# Designing an antibody against a PDZ domain-containing protein

The target, a PDZ domain-containing protein from Acidobacteriota: MPSYADSSDGLKLDGVREGSPAEKAGLKAGDKVVKLAGRDVRNVYDYTQALSEMKAGQEYEVEVLRDGQRLTFKITPAVRK

The starting antibody Fv, numbered sequentially along each chain: VH: QVQLVQSGAEVKKPGSSVKVSCKASGGPISDLRISWVRQAPGQGLEWMGWILAILGTDNYAQKFQGRVIITADESSNTAYMELNSLKSEDTAVYYCAKTMLVLDDIPRGLSFIGLSIWGQGTMVTVSS VL: DIVLTQTPLSLPVSLGDQASISCRSSQSVVDSEGINYLHWYLQKPGQSPKLLIYKASNRASGVPDRFSGSGSGTDFTLKISRVEAEDLGVYFCSQSLGDPSITFGAGTKLELK

Folding the sequences together gives this model.
């Protein structure tokens, strides 16, 4: 059972790049990523593992904790030219 | 909000070692990329190295390779910087600082960039 | 190591002046995506440095909009549109493109005439 304690259970973002797809999808500085592309995210290691399995052009869900609330956003990794 | 609190000032003799502590609150130290930066009196900033314990990675500036050891202790939520074979030119304020983590475009992912949160500094004086 | 050269090293001003500080890197600090890994810090007397600008032009949280950063590649500028007393101190540029290696400029002291 996942824990919602404010310890190492999530990856806190210090910023989100202005104009990025993540910002436009609703992600903000201070969000704590707890799930990405179906994988639980407890830290930067889990985040990098989830990211490595994602494909450009496919829609994925990201879940964050923001001010004690769990929010879900949809993101589509950009196709890089 | 993460805060970093450092150990107190130290006076050391040449040839000895110093170990400065940096205690984190507001989050686990192992999830943070912690840099150590020093500043000699009246001088600029000099990066010494960083640690990111959850990934098992660290790096040291070439100048300090072999003299500095940076560690993190998860049980005390504290990072340490140990500088050995001290000389008078090692007299400086030593800072720990958290690297800012910014979400860039996916698939690019995360960037570790500037030093967003700094400890208060620890004065280390090396004199005979 | 990437060397950062700041000019001027000392910048005397009157309150209300516009101020401009230059940072030149010995090699490009822009990545293949066009992102500039050049950052600016302010260290006020007796205090730790504080991040002002990251990635050339992004203001850190709580930094007033009178601070702006510009430039790309090897030439970067920090501008203060109207200097206030709390802006006095030493400004450092820093690069992190050579991550894991970080370097700093020598600093620019912004001080009253």
């Amino acid at each position: 059972m996942p824990s919602y304690a404010d310890s190492s259970d999530g990856l806190k973002l210090d910023g989100v790049r202005e104009g990025s797809p993540a910002e436009k999808a609703g992600l903000k500085a201070g969000d704590k990523v707890v799930k990405l592309a179906g994988r639980d995210v407890r830290n930067v290691y889990d985040y990098t593992q989830a990211l490595s399995e994602m494909k450009a052009g496919q829609e994925y869900e990201v879940e964050v904790l923001r001010d004690g609330q769990r929010l879900t956003f949809k993101i589509t990794p950009a196709v890089r030219k | 909000q993460v805060q970093l609190v450092q150990s107190g000032a130290e006076v050391k003799k040449p040839g000895s070692s110093v170990k400065v502590s940096c205690k984190a609150s507001g989050g686990p130290i192992s999830d943070l990329r912690i840099s150590w930066v020093r500043q000699a009196p009246g001088q600029g900033l000099e990066w010494m190295g960083w640690i990111l314990a959850i990934l098992g990675t660290d790096n040291y500036a070439q100048k300090f390779q072999g003299r500095v050891i940076i560690t993190a202790d998860e049980s005390s939520n504290t990072a340490y910087m140990e500088l050995n074979s001290l000389k008078s030119e090692d007299t400086a304020v030593y800072y720990c600082a958290k690297t800012m983590l910014v979400l860039d475009d996916i698939p690019r992912g995360l960037s570790f960039i500037g030093l967003s949160i700094w400890g208060q500094g620890t004065m280390v004086t090396v004199s005979s | 190591d990437i060397v950062l050269t700041q000019t001027p090293l000392s910048l005397p001003v009157s309150l209300g002046d516009q101020a401009s500080i230059s940072c030149r890197s010995s090699q490009s600090v822009v990545d293949s995506e066009g992102i500039n890994y050049l950052h600016w810090y302010l260290q006020k007397p007796g205090q730790s440095p504080k991040l002002l600008i990251y990635k050339a032009s992004n203001r850190a949280s709580g930094v007033p909009d009178r601070f702006s950063g510009s430039g790309s590649g090897t030439d970067f500028t920090l501008k203060i549109s109207r200097v206030e007393a709390e802006d006095l101190g030493v400004y450092f540029c820093s690069q992190s493109l050579g991550d894991p290696s970080i370097t700093f400029g020598a600093g620019t002291k912004l001080e009253l005439k």

All structures and outcomes here are computed predictions, not measurements.

## Around target L11, D14 and R17

The first mutant is VH L101->Q + VL E33->Y. VH L101, in CDR-H3, rests against target L11 and hydrogen-bonds through its backbone to D14 and G15, while VL E33 forms a salt bridge with target R80. The mutant scores below the starting design, which remains the reference, meaning the best design so far. Glutamine keeps the backbone bonds but leaves L11, and tyrosine finds no lasting partner. Either loss could be responsible.

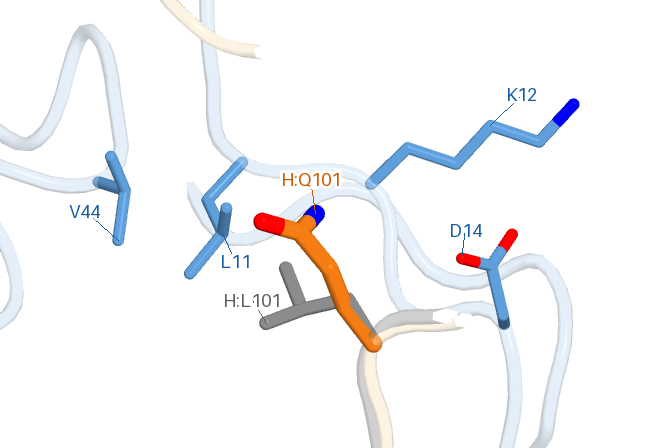
VH L101->Q near target L11, K12 and D14, with the old side chain gray, the new one orange and target residues blue. Dashes in these pictures mark polar contacts in a single prediction; the text goes by what most predictions agree on, which may be fewer bonds.

In VH D58->E + V102->F, D58 makes no stable target contact and V102 lies against target G15 and V16. The pair is predicted to strengthen binding and becomes the reference. VH E58 stays out of contact, while F102 covers target D14 and G15, and neighboring VH L103 gains target Y47. A broad ring may suit the backbone exposed at a glycine, though its effect is not isolated.

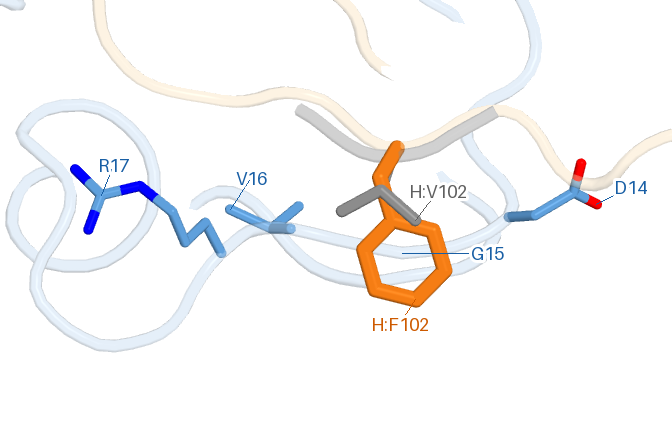
VH V102->F beside target D14, G15, V16 and R17.

VH I54->T + VL I35->D replaces two isoleucines, the first touching target N43 and V44, the second target R17. It scores above the reference, and both replacements carry forward. Threonine keeps its neighbors and adds target Y45, while aspartate forms a salt bridge with R17. Both new side chains plausibly suit these partly polar surroundings better.

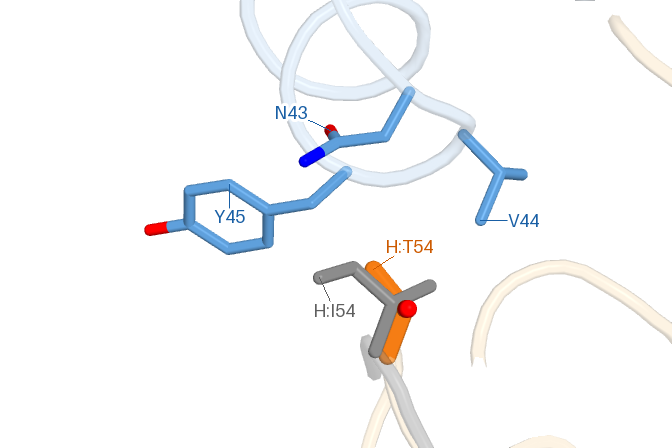
VH I54->T with target N43, V44 and Y45.

## The rim at target S8 and R80

Next comes VH P28->S + VL E33->D. The proline touches target S8, and the glutamate lies along target R17 while pairing with R80. The result is level with the reference, which stays. Serine lets go of S8, and the shorter aspartate only grazes R17 and loses R80, suggesting that these outer contacts contribute little.

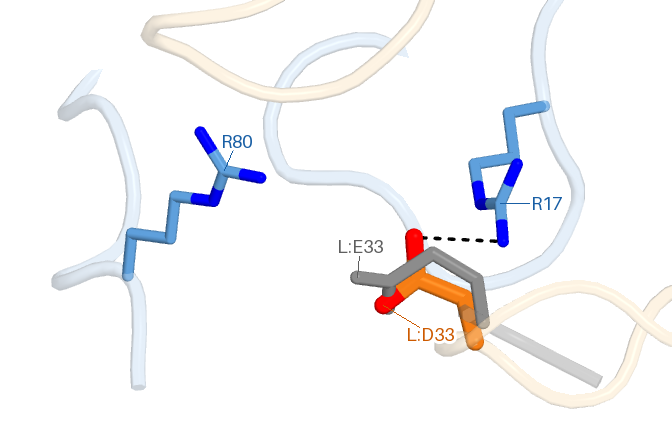
VL E33->D with target R17 and R80.

## The hydrophobic surface around target Y47

In VH R108->L + F112->W, the arginine sits near the like charge of target R17, and the phenylalanine has no regular partner. This mutant scores above the reference and replaces it. VH L108 nestles against target I75 and makes a backbone hydrogen bond to Y47, while W112 just brushes target V44. Trading charge repulsion for hydrophobic contact is the likeliest explanation, although tryptophan may contribute.

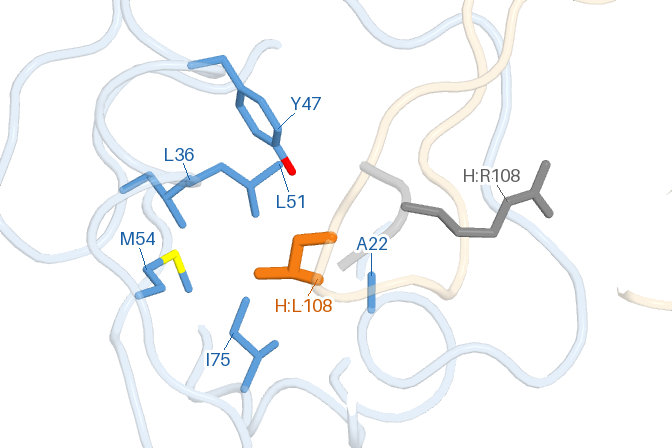
VH R108->L among target Y47, L51, M54 and I75, with the old binder laid onto the new pose.

VH L55->N + L103->F changes two leucines. L55 covers target V44 and Y45, and L103 sits among target L13, V16 and A22, its backbone bonded to G15 and R17. The mutant scores far below the reference and is dropped. Asparagine keeps only a faint touch on Y45. Phenylalanine reaches additional target residues, including L27 and V33, but the backbone bond to R17 disappears. The ring may push the loop out of alignment, or the lost cover at 55 may be the larger cost.

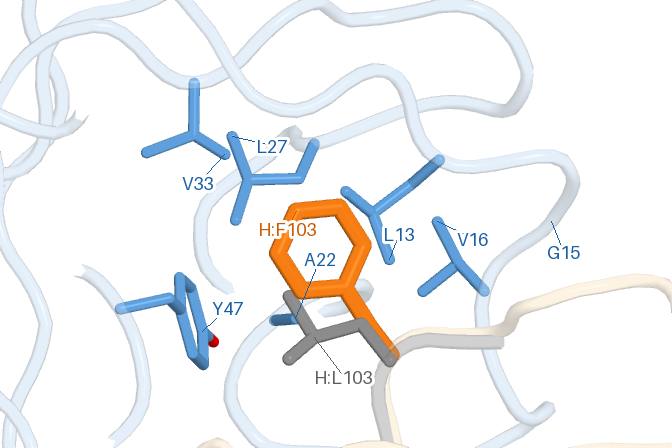
VH L103->F among target L13, V16, A22, L27, V33 and Y47.

VH L101->N + L103->N alters the leucines that meet target L11 and L13 and bond to the backbone between D14 and R17. It is predicted to weaken binding greatly and is not kept. No reliable placement of the antibody emerges, so new contacts cannot be read. Asparagines are presumably too polar to anchor the loop on this hydrophobic surface.

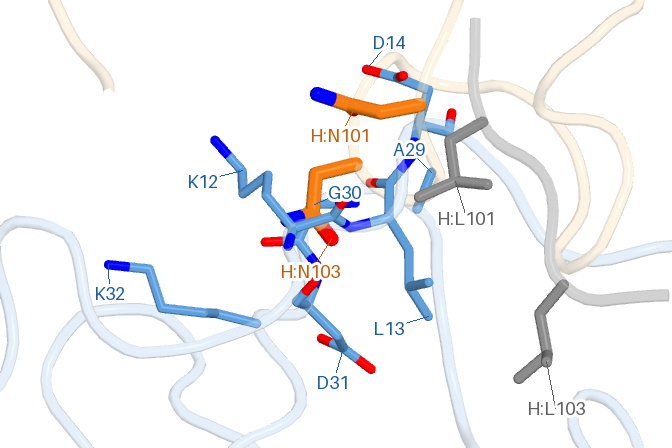
VH L101->N + L103->N laid onto the earlier design's pose, near target K12, L13 and D14.

In VH K98->R + L110->S, the lysine pairs with target D14 and the leucine lies against target L11 and Y47. The mutant scores below the reference, which stands. Arginine preserves the salt bridge, but serine leaves L11 and only skims Y47 and L51. That points to lost hydrophobic bulk at 110, without proving it.

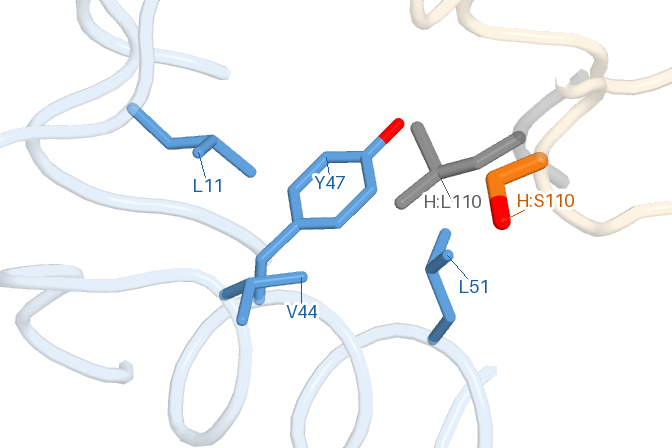
VH L110->S near target L11, V44, Y47 and L51.

## CDR-H3 and the target's D14 to R17 stretch

VH T99->A + I106->P involves a threonine that grazes target D14 and an isoleucine that by now has no consistent contact. The pair scores above the reference and carries forward. Alanine still grazes D14 and proline stays unengaged, while farther away VH D31 gains a hydrogen bond to the backbone of target V44. The contacts do not clearly explain the gain; proline may stiffen the loop in a useful shape.

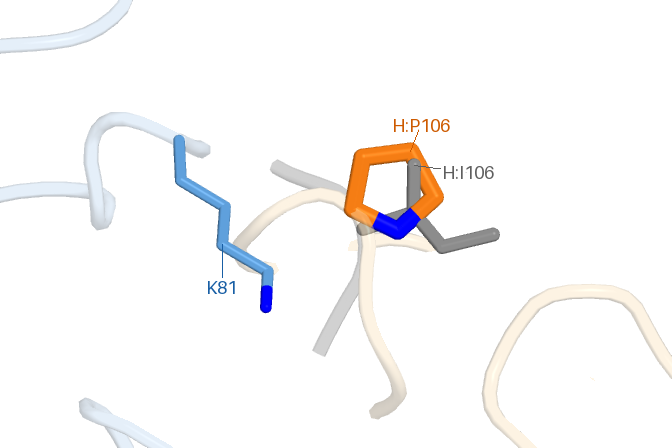
VH I106->P with target K81.

The next mutant is VH L103->V + D105->S. L103 now touches target L13, V16 and Y47, and D105 forms a salt bridge with target R17. Predicted binding is essentially unchanged, so the reference stays. Valine gives up V16 and Y47 but keeps L13 and the backbone bonds to G15 and R17, and serine hydrogen-bonds to R17. Considered alongside phenylalanine and asparagine, this suggests that a nonpolar fit preserving the backbone pairing matters more at 103 than extra contacts.

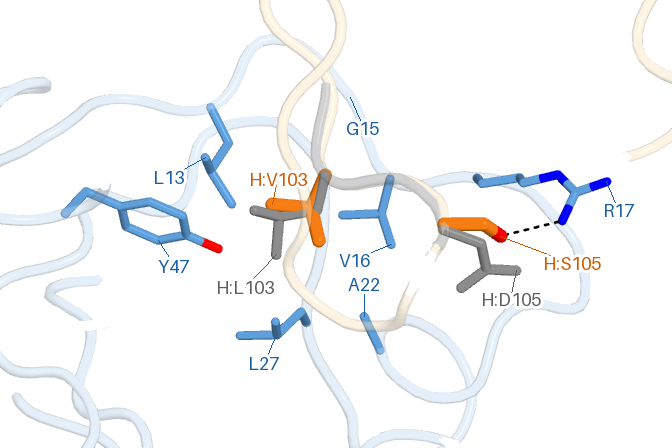
VH L103->V + D105->S near target L13, V16, R17 and Y47.

VH L101->A + L110->A trims two leucines that share target L11, with L110 also touching Y47. It scores far below the reference and is set aside. Neither alanine reaches L11, A101 loses its backbone bond to target G15, and A110 hardly meets Y47. Methyl groups are probably too small to cover this patch.

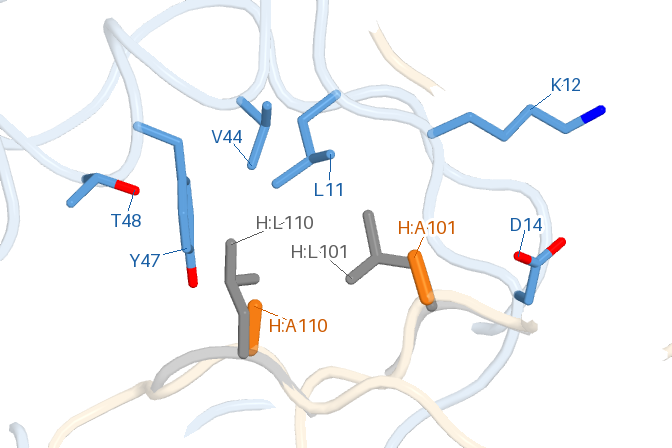
VH L101->A + L110->A near target L11, D14 and Y47.

In VH F102->I + L115->M, the ring spans target D14, G15 and V16, and the leucine makes no lasting contact. The mutant scores on a par with the reference and is not adopted. Isoleucine keeps G15 and V16, and methionine remains unengaged. An aromatic ring therefore seems optional at 102.

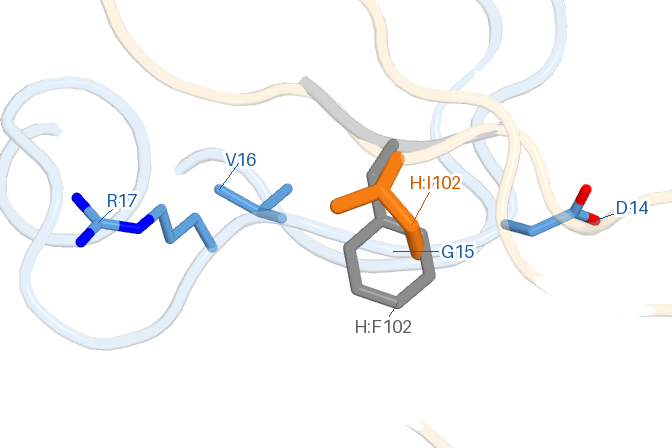
VH F102->I beside target D14, G15, V16 and R17.

VH L101->E + G109->K replaces the leucine on target L11 and a glycine that lightly touches target L51. This pair is predicted to weaken binding sharply, leaving the reference in place. Glutamate keeps the backbone bonds but loses L11 and brings negative charge near target D14, while lysine only brushes L51. Every replacement at 101 has come in a lower-scoring mutant, which argues for leucine, though each had a partner replacement.

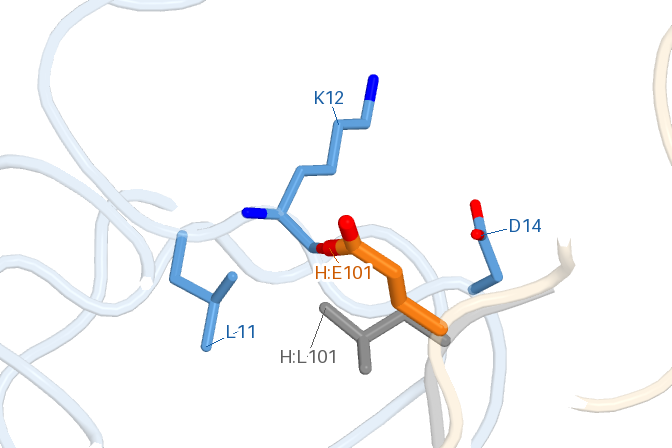
VH L101->E near target L11, K12 and D14.

## The edge from target L51 to R80

With VH L108->V + G109->M, the leucine starts against target M54 and I75, backbone-bonded to Y47, and the glycine again grazes L51. The outcome matches the reference, which is retained. Valine preserves those contacts and methionine settles against L51. A smaller hydrophobe appears sufficient at 108, and the added contact brings no evident gain.

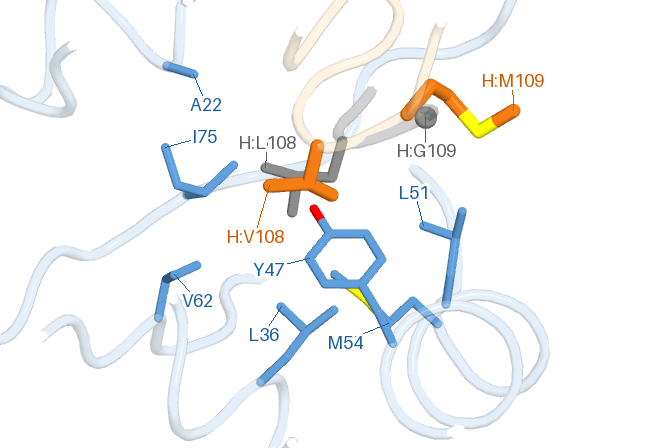
VH L108->V + G109->M among target Y47, L51, M54 and I75.

In VH P107->E + VL D99->E, the proline touches target P77 and the aspartate has no stable partner. The mutant scores about even with the reference and is not taken forward. VH E107 forms a salt bridge with target R80, VL E99 stays out of contact, and VH L103 exchanges target V16 and Y47 for A22. Again, pairing with R80 seems to matter little.

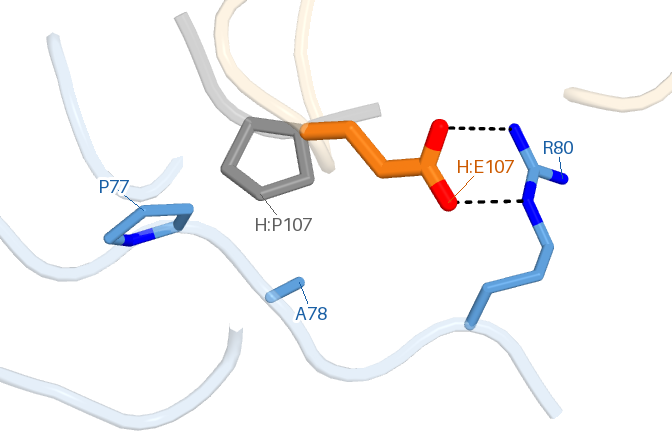
VH P107->E with target P77, A78 and R80.

## What this target wants

The best design combines VH I54->T + D58->E + T99->A + V102->F + I106->P + R108->L + F112->W with VL I35->D. It scores far above the start, with a confidently predicted interface.

Its sequence: VH: QVQLVQSGAEVKKPGSSVKVSCKASGGPISDLRISWVRQAPGQGLEWMGWILATLGTENYAQKFQGRVIITADESSNTAYMELNSLKSEDTAVYYCAKAMLFLDDPPLGLSWIGLSIWGQGTMVTVSS VL: DIVLTQTPLSLPVSLGDQASISCRSSQSVVDSEGDNYLHWYLQKPGQSPKLLIYKASNRASGVPDRFSGSGSGTDFTLKISRVEAEDLGVYFCSQSLGDPSITFGAGTKLELK

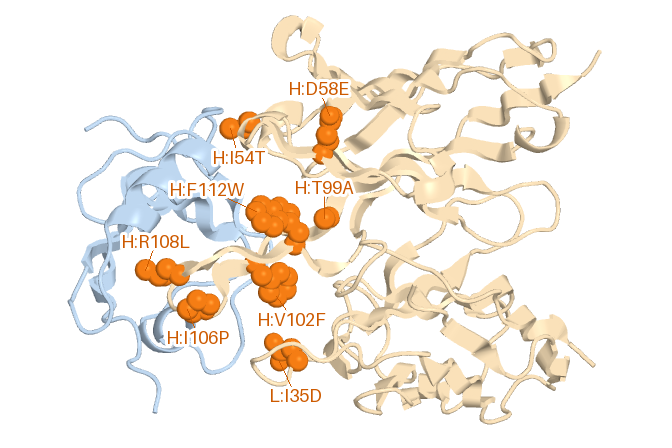
The final complex, with the target pale blue, the binder pale orange and side chains that differ from the start as orange spheres.

The predictions favor a CDR-H3 whose backbone, at VH 101 and 103, pairs with target D14, G15 and R17. Around it they favor leucines at VH 101 and 110 covering target L11, leucine or valine at 103 against L13, and phenylalanine or isoleucine at 102. Leucine or valine suits VH 108 beside target M54 and I75, and proline at 106 may support the loop. In CDR-H2, VH T54 and L55 cover target V44 and Y45.

The preferred charges complement the target: a basic VH 98 for D14, and acids at VH 104 and VL 35 for R17, with serine tolerated at VH 105. Salt bridges to target R80 appear optional. Since replacements came in pairs, single-position lessons remain inferences, but the predictions disfavor small or polar residues at VH 101 and 110, asparagine at 55 or 103, a bulky ring at 103, and arginine at 108 near target R17.